# Substitutions in a minibinder against a GCN5-related N-acetyltransferase

The binder covers a mostly helical surface of a GCN5-related N-acetyltransferase from Gammaproteobacteria, where nonpolar side chains lie among charged ones and neighbouring loops complete the site. All structures and outcomes described here come from computational prediction rather than measurement, and real binding may differ.

Target sequence: MEVFEASVEDAPVILAIQKEAYISEAQLHDDFEIPPLTQTLAELEAEFDKRRIVKIVIDGKIVASGQATLFNSTCQIGRMAVTPELKGKGIGSTLLSELELSFREVNRIELFTGINSTANLTMYSHRGYKPFKQKKLGSTTVVFLEKLL

Starting binder, 71 residues: KSKIELAIEIYMEGYKQLVEHRNTAFADGIADRIRNKAKENGVSEERIRSLEKEAEEYKKEVEERHKREDQ

A model of the two together, with the target as the first chain:
Amino acid sequence: MEVFEASVEDAPVILAIQKEAYISEAQLHDDFEIPPLTQTLAELEAEFDKRRIVKIVIDGKIVASGQATLFNSTCQIGRMAVTPELKGKGIGSTLLSELELSFREVNRIELFTGINSTANLTMYSHRGYKPFKQKKLGSTTVVFLEKLL
Amino acid sequence: KSKIELAIEIYMEGYKQLVEHRNTAFADGIADRIRNKAKENGVSEERIRSLEKEAEEYKKEVEERHKREDQ
Repeated sequence: MEVFEASVEDAPVILAIQKEAYISEAQLHDDFEIPPLTQTLAELEAEFDKRRIVKIVIDGKIVASGQATLFNSTCQIGRMAVTPELKGKGIGSTLLSELELSFREVNRIELFTGINSTANLTMYSHRGYKPFKQKKLGSTTVVFLEKLL
Repeated sequence: KSKIELAIEIYMEGYKQLVEHRNTAFADGIADRIRNKAKENGVSEERIRSLEKEAEEYKKEVEERHKREDQ
């Protein structure tokens, strides 16, 4: 399955997938005010000038998206979302692998997930990510993880 | 509000946004997911029909507005 660069015209669909995918995170943390659920379309459109945004298309439909940005030789990955009906088919793993390759000459990859997101924490650990700090974002505690290259 | 009602609100917001941006095929898929998720979580058939009516009425209103804008 192939990963494509997203364009701003994809933002309405990407935002819908993002909100749908992050309902499970909100339920795990009893927090429906997390940024992936409250982001406006205009806010997402503005991110196309600041971040690499990618999509996966299956049967002519966008089914997944994710973002990467470069800061201080660190690749920061976020907003990975897969349509819930296609979870468990390796789409998220493909998306992460592509995002990890977004920039040349990075020495570190960083991402975060909610502290109660045990499946995500387990998957990142198996991919070589190690936790390095926690932070409270609103009422949700997030775990930051890094992979040193 | 209950967790299922909060989730339904998020789905409905997404549906309406897609209709506004002329992504009706994707929006129809969201409407199907609202119905299925609501049934799985014990939401009454009466409430489900009300949600479907809300979605359909919104879509009709937007489509009429778009027709006027396209003239």

The binder's first helix runs from target D30 and F32, past I23 and A16, to P12 and L41. Its second helix meets target V13, I17, E20 and E85. The starting design serves as the first running best.

## Trial 1: H21I

Binding after H21I is predicted to be worse than that of the running best. Binder H21, at the end of the first helix, rests against target P12 and L41. Isoleucine might seem to suit these nonpolar neighbours, but the variant cannot be placed reliably on the target, suggesting that hydrophobicity alone is not enough here.

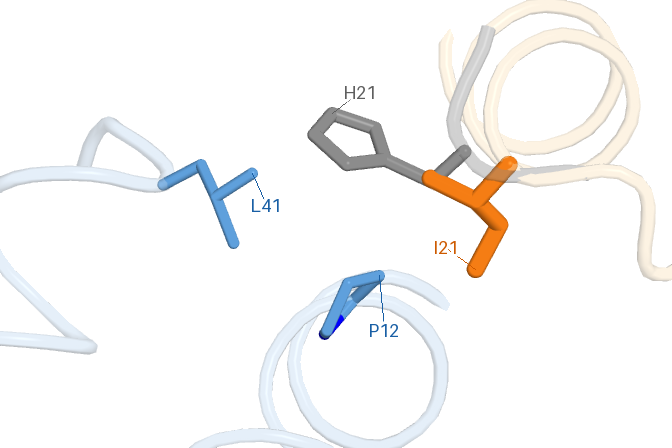
H21I beside target P12 and L41, with the old side chain gray, the new one orange and target residues blue. Here and below, any dashes link polar atoms that lie close in one sampled model; the discussion ignores those that don't recur across predictions.

## Trial 2: H21W

With H21W, predicted affinity is greatly diminished versus the running best. Tryptophan offers target P12 and L41 a larger ring system than histidine, yet no dependable bound arrangement emerges. It may fit poorly in the space that histidine occupies.

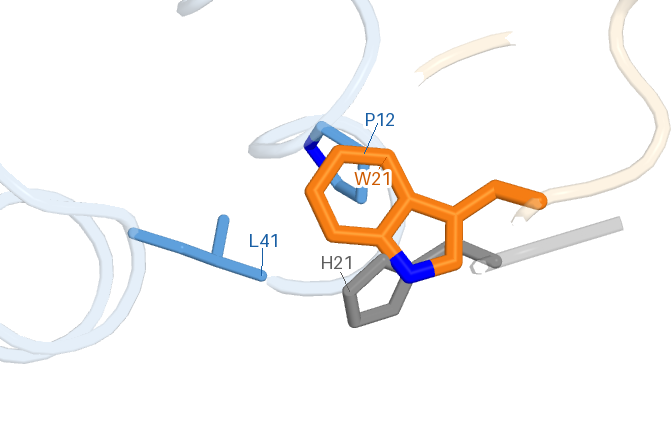
H21W with target P12 and L41.

## Trial 3: I10D

The expected effect of I10D on binding, judged against the running best, is a large reduction. Binder I10, midway along the first helix, lies against target K19, I23 and L37. The variant's placement is uncertain, but aspartate probably both removes nonpolar contact and brings a charge that is costly to bury.

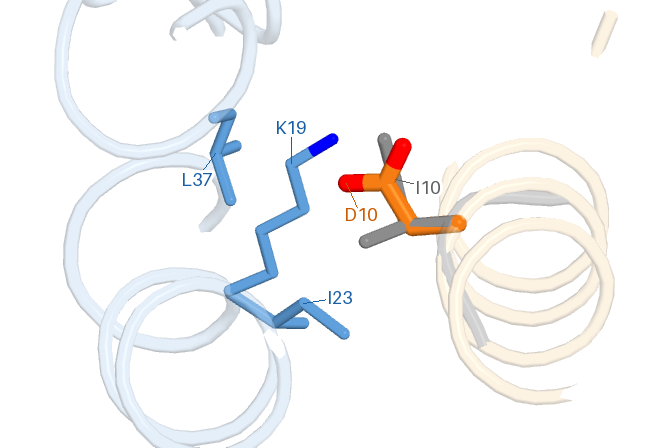
I10D laid onto the earlier design's pose, with target K19, I23 and L37.

## Trial 4: Y11N

Against the target, the Y11N form is predicted to perform far worse than the running best. In the first helix, binder Y11 covers target E20 and I23. With asparagine there is no well-defined complex, plausibly because a short amide cannot replace the broad surface of the ring.

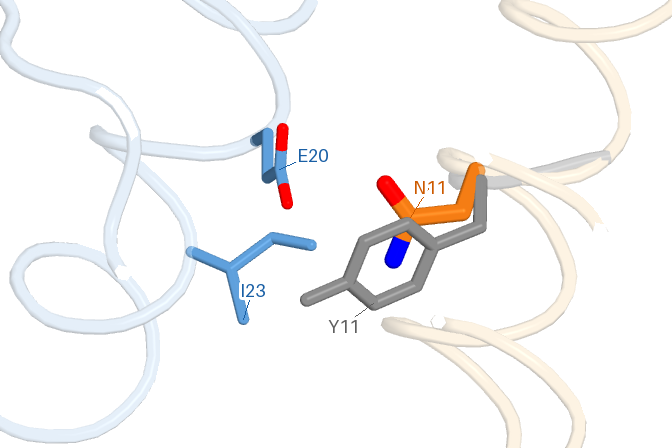
Y11N laid onto the earlier design's pose, with target E20 and I23.

## Trial 5: G14L

After G14L, the binder is expected to gain affinity over the running best. Glycine at this first-helix position makes no steady target contact, whereas leucine reaches target A16, K19 and E20. Elsewhere, binder Y11 gains a hydrogen bond to target E20, while binder K3 and I10 lose contact with target F32 and K19, respectively.

Leucine probably fills a gap against the alanine and the hydrocarbon stems of the two charged residues. It also favors a helix more than glycine does. G14L is carried forward.

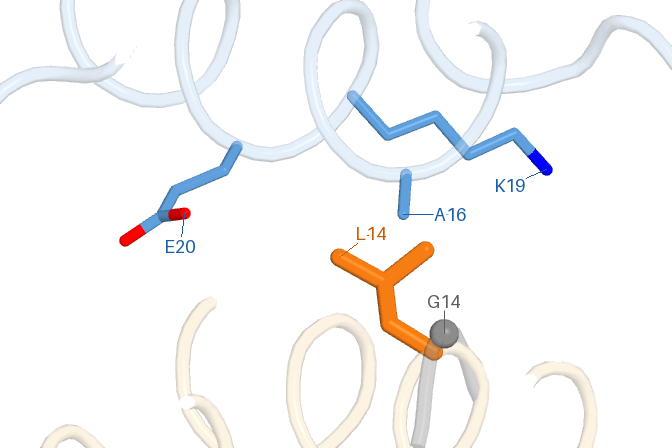
G14L with target A16, K19 and E20.

## Trial 6: H21L

Computed binding strength for the H21L variant is far lower than for the running best. Histidine still meets target P12 and L41 in the G14L design, but leucine leaves the binder without a reliable placement. As with isoleucine, an aliphatic group seems a poor replacement for the flat, polar ring.

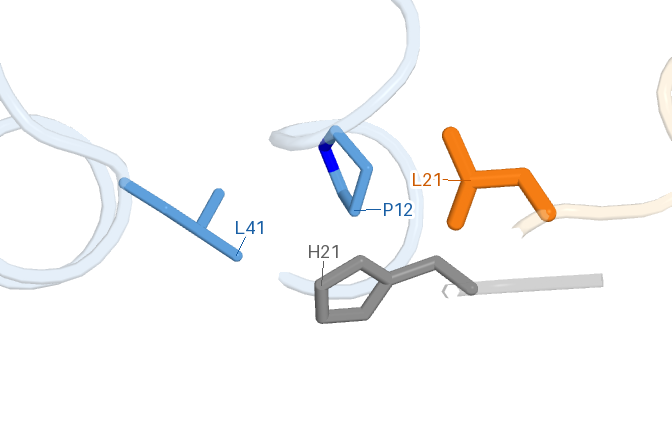
H21L with target P12 and L41.

## Trial 7: K3T

Binding after K3T is modelled as worse than that of the running best. Near the start of the first helix, binder K3 touches target D30 and donates a hydrogen bond to the backbone of target Q27. Threonine contacts target F32 instead, which apparently does not make up for losing lysine's reach and its positive charge beside an aspartate.

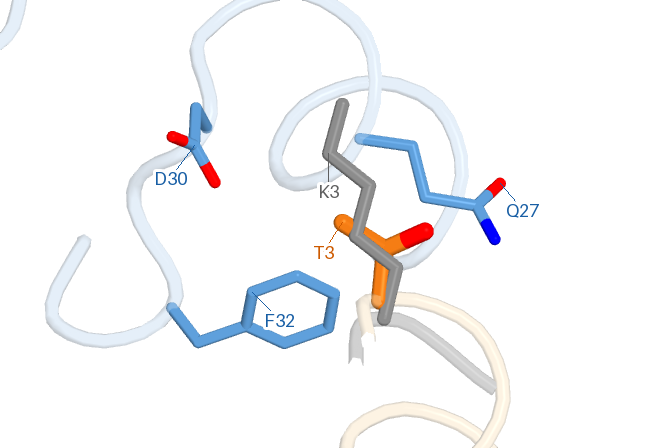
K3T with target Q27, D30 and F32.

## Trial 8: I10V

With I10V, predicted affinity falls far below that of the running best. Binder I10 now contacts target I23, F32 and L37. Valine, one carbon smaller, keeps I23 and F32 but loses L37. Farther along, binder L18 and N23 both lose target V13, so this small truncation may alter how the whole helix sits.

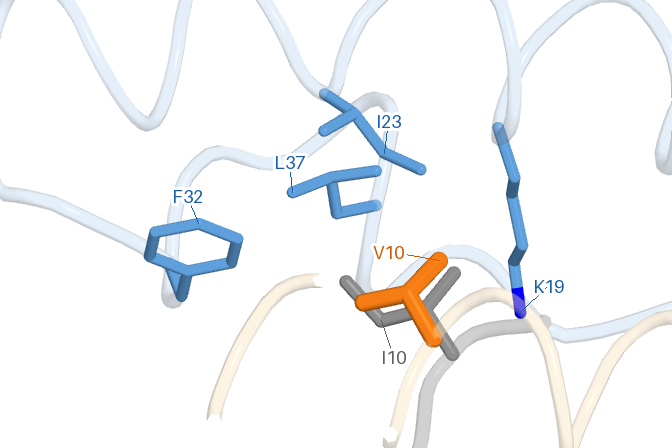
I10V with target K19, I23, F32 and L37.

## Trial 9: I30N

The computed effect of I30N is a large reduction in binding relative to the running best. Binder I30, in the second helix, only grazes target E20, and the variant yields no trustworthy complex, so direct contacts do not explain the loss. A nonpolar residue may be needed here to hold the binder's helices together.

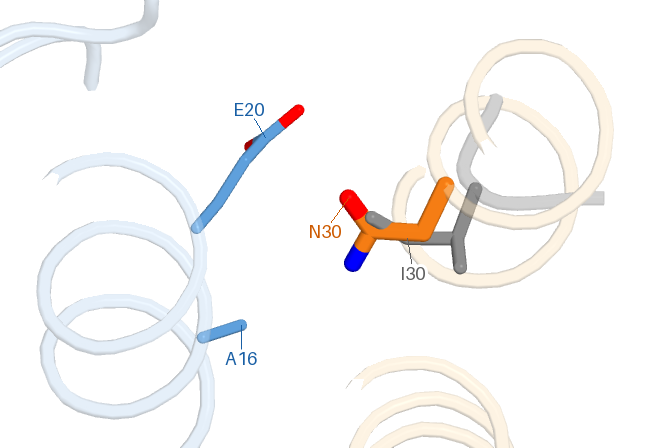
I30N with target A16 and E20.

## Trial 10: H21Y

The H21Y form is predicted to perform far worse against the target than the running best. Tyrosine keeps histidine's contacts with target P12 and L41, but binder L18 and N23 lose theirs with target V13. The longer side chain may displace this end of the binder: keeping local contacts does not ensure that neighbouring ones survive.

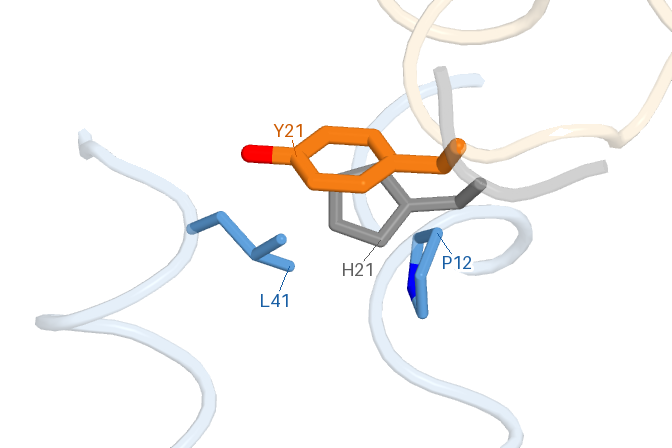
H21Y with target P12 and L41.

## Trial 11: R33K

After R33K, the binder is expected to show about the same affinity as the running best. From the second helix, binder R33 forms salt bridges with target E20 and E85. Lysine preserves both, which probably explains the parity, although it no longer packs against E85. Binder F26 also trades contact with target K61 for I17. The running best keeps arginine.

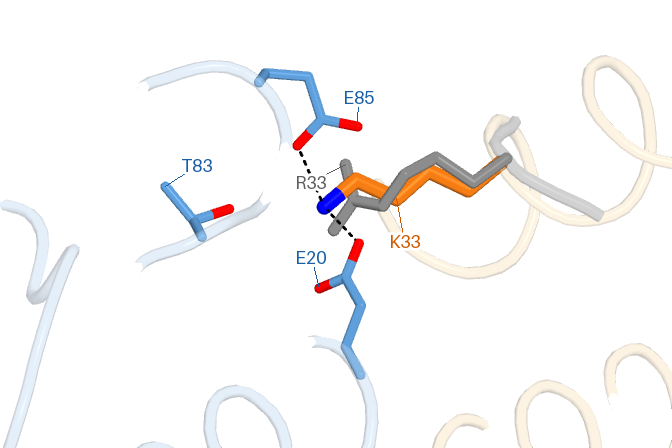
R33K with target E20, T83 and E85.

## Trial 12: I30L

Modelled binding strength for the I30L variant is far higher than for the running best. Like isoleucine, leucine only brushes target E20, and the contact changes lie elsewhere. Binder K3, L18 and F26 gain target F32, P12 and I17, respectively, while binder L14 loses target E20 and binder F26 loses target K61.

Together with I30N, this suggests that position 30 acts through packing within the binder, where leucine's shape may seat both helices better on the target. I30L is carried forward alongside G14L.

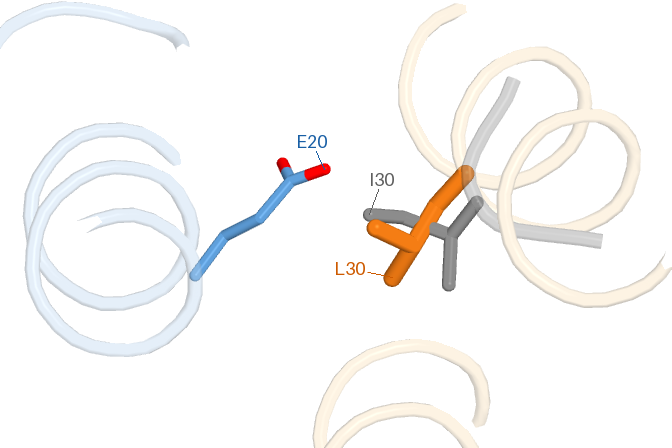
I30L with target E20.

## Trial 13: S50E

Predicted binding after S50E is on par with that of the running best. Position 50 lies in the binder's third helix, where neither serine nor glutamate makes a lasting contact with the target, so the added charge probably matters little. Serine stays.

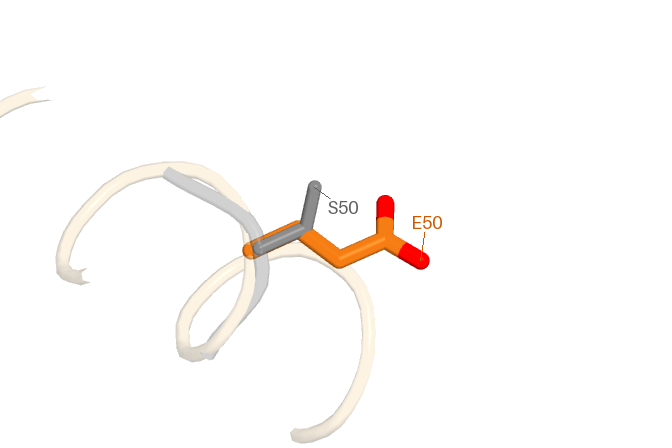
S50E, with no target residue close enough to be drawn.

## Trial 14: R33Q

With R33Q, computed affinity is sharply diminished versus the running best. Glutamine can form hydrogen bonds but cannot replace arginine's salt bridges to target E20 and E85, and the variant has no clear bound position. Since lysine is tolerated, positive charge appears to be the main requirement.

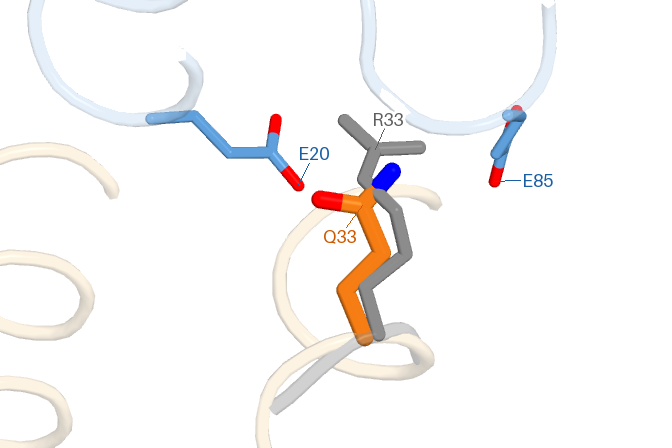
R33Q laid onto the earlier design's pose, with target E20 and E85.

## Trial 15: Q17M

The predicted effect of Q17M on binding, judged against the running best, is an improvement. Binder Q17, in the first helix, touches only target L41 at this stage. Methionine keeps that contact and adds target P12 and L15. Its flexible, nonpolar side chain probably suits this hydrophobic patch better than an amide does. Q17M is carried forward.

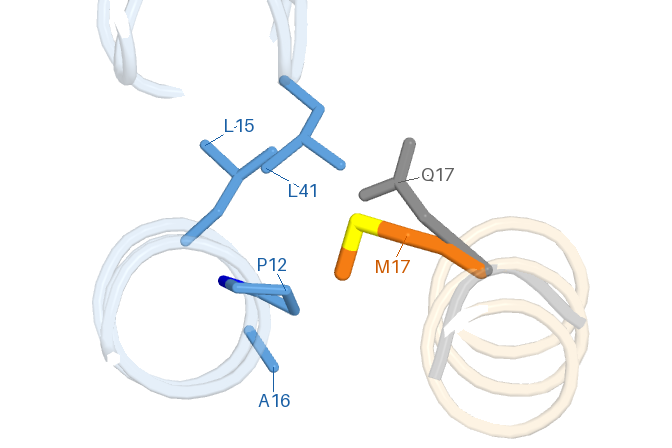
Q17M with target P12, L15, A16 and L41.

## Trial 16: H21G

Against the target, the H21G form is expected to perform worse than the running best. Removing the side chain gives up the contacts with target P12 and L41 and may also loosen the end of the helix. Histidine stays.

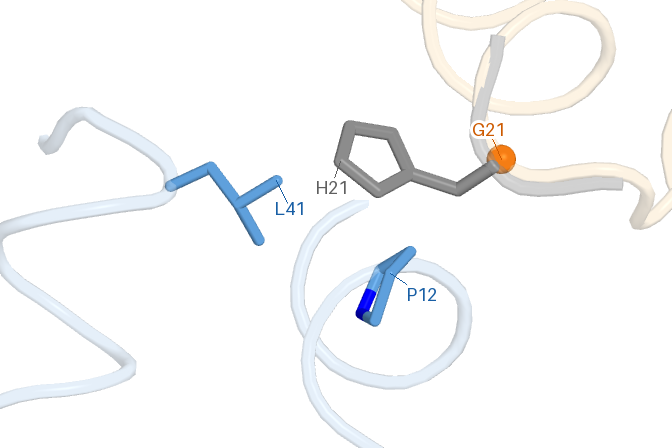
H21G with target P12 and L41.

## The design with G14L, Q17M and I30L

The best design overall carries G14L, Q17M and I30L. It is predicted to bind far better than the starting design, and its interface is modelled with confidence.

Final sequence: KSKIELAIEIYMELYKMLVEHRNTAFADGLADRIRNKAKENGVSEERIRSLEKEAEEYKKEVEERHKREDQ

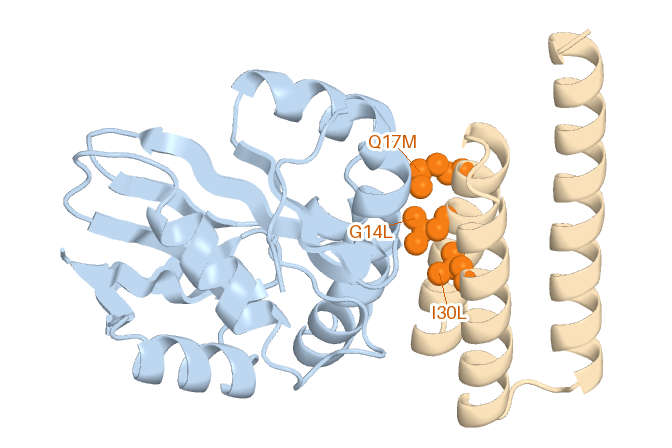
The whole final complex, with the target pale blue, the binder pale orange and the side chains from G14L, Q17M and I30L as orange spheres.

## What this target wants from a binder

The predictions favor a largely nonpolar face along the first helix. Binder I10 meets target I23, F32 and L37, binder L14 covers target A16 and K19, and binder M17 lies against target P12, L15 and L41. Binder Y11 adds a ring against target I23 and a hydrogen bond to target E20. Binder L6, A7, L18, N23 and F26 extend the interface, although no trial tests them.

Positive charge is favored opposite the target's acidic residues: lysine at binder position 3 near target D30, and arginine or lysine at position 33 between target E20 and E85. Histidine outranks every replacement tried at position 21, whether smaller, aliphatic or larger and aromatic. Leucine is preferred at position 30 despite scarcely meeting the target.

The predictions argue against shortening binder K3 or I10, putting small polar or acidic residues at positions 10, 11 or 30, leaving position 14 without a side chain, and removing the charge at position 33.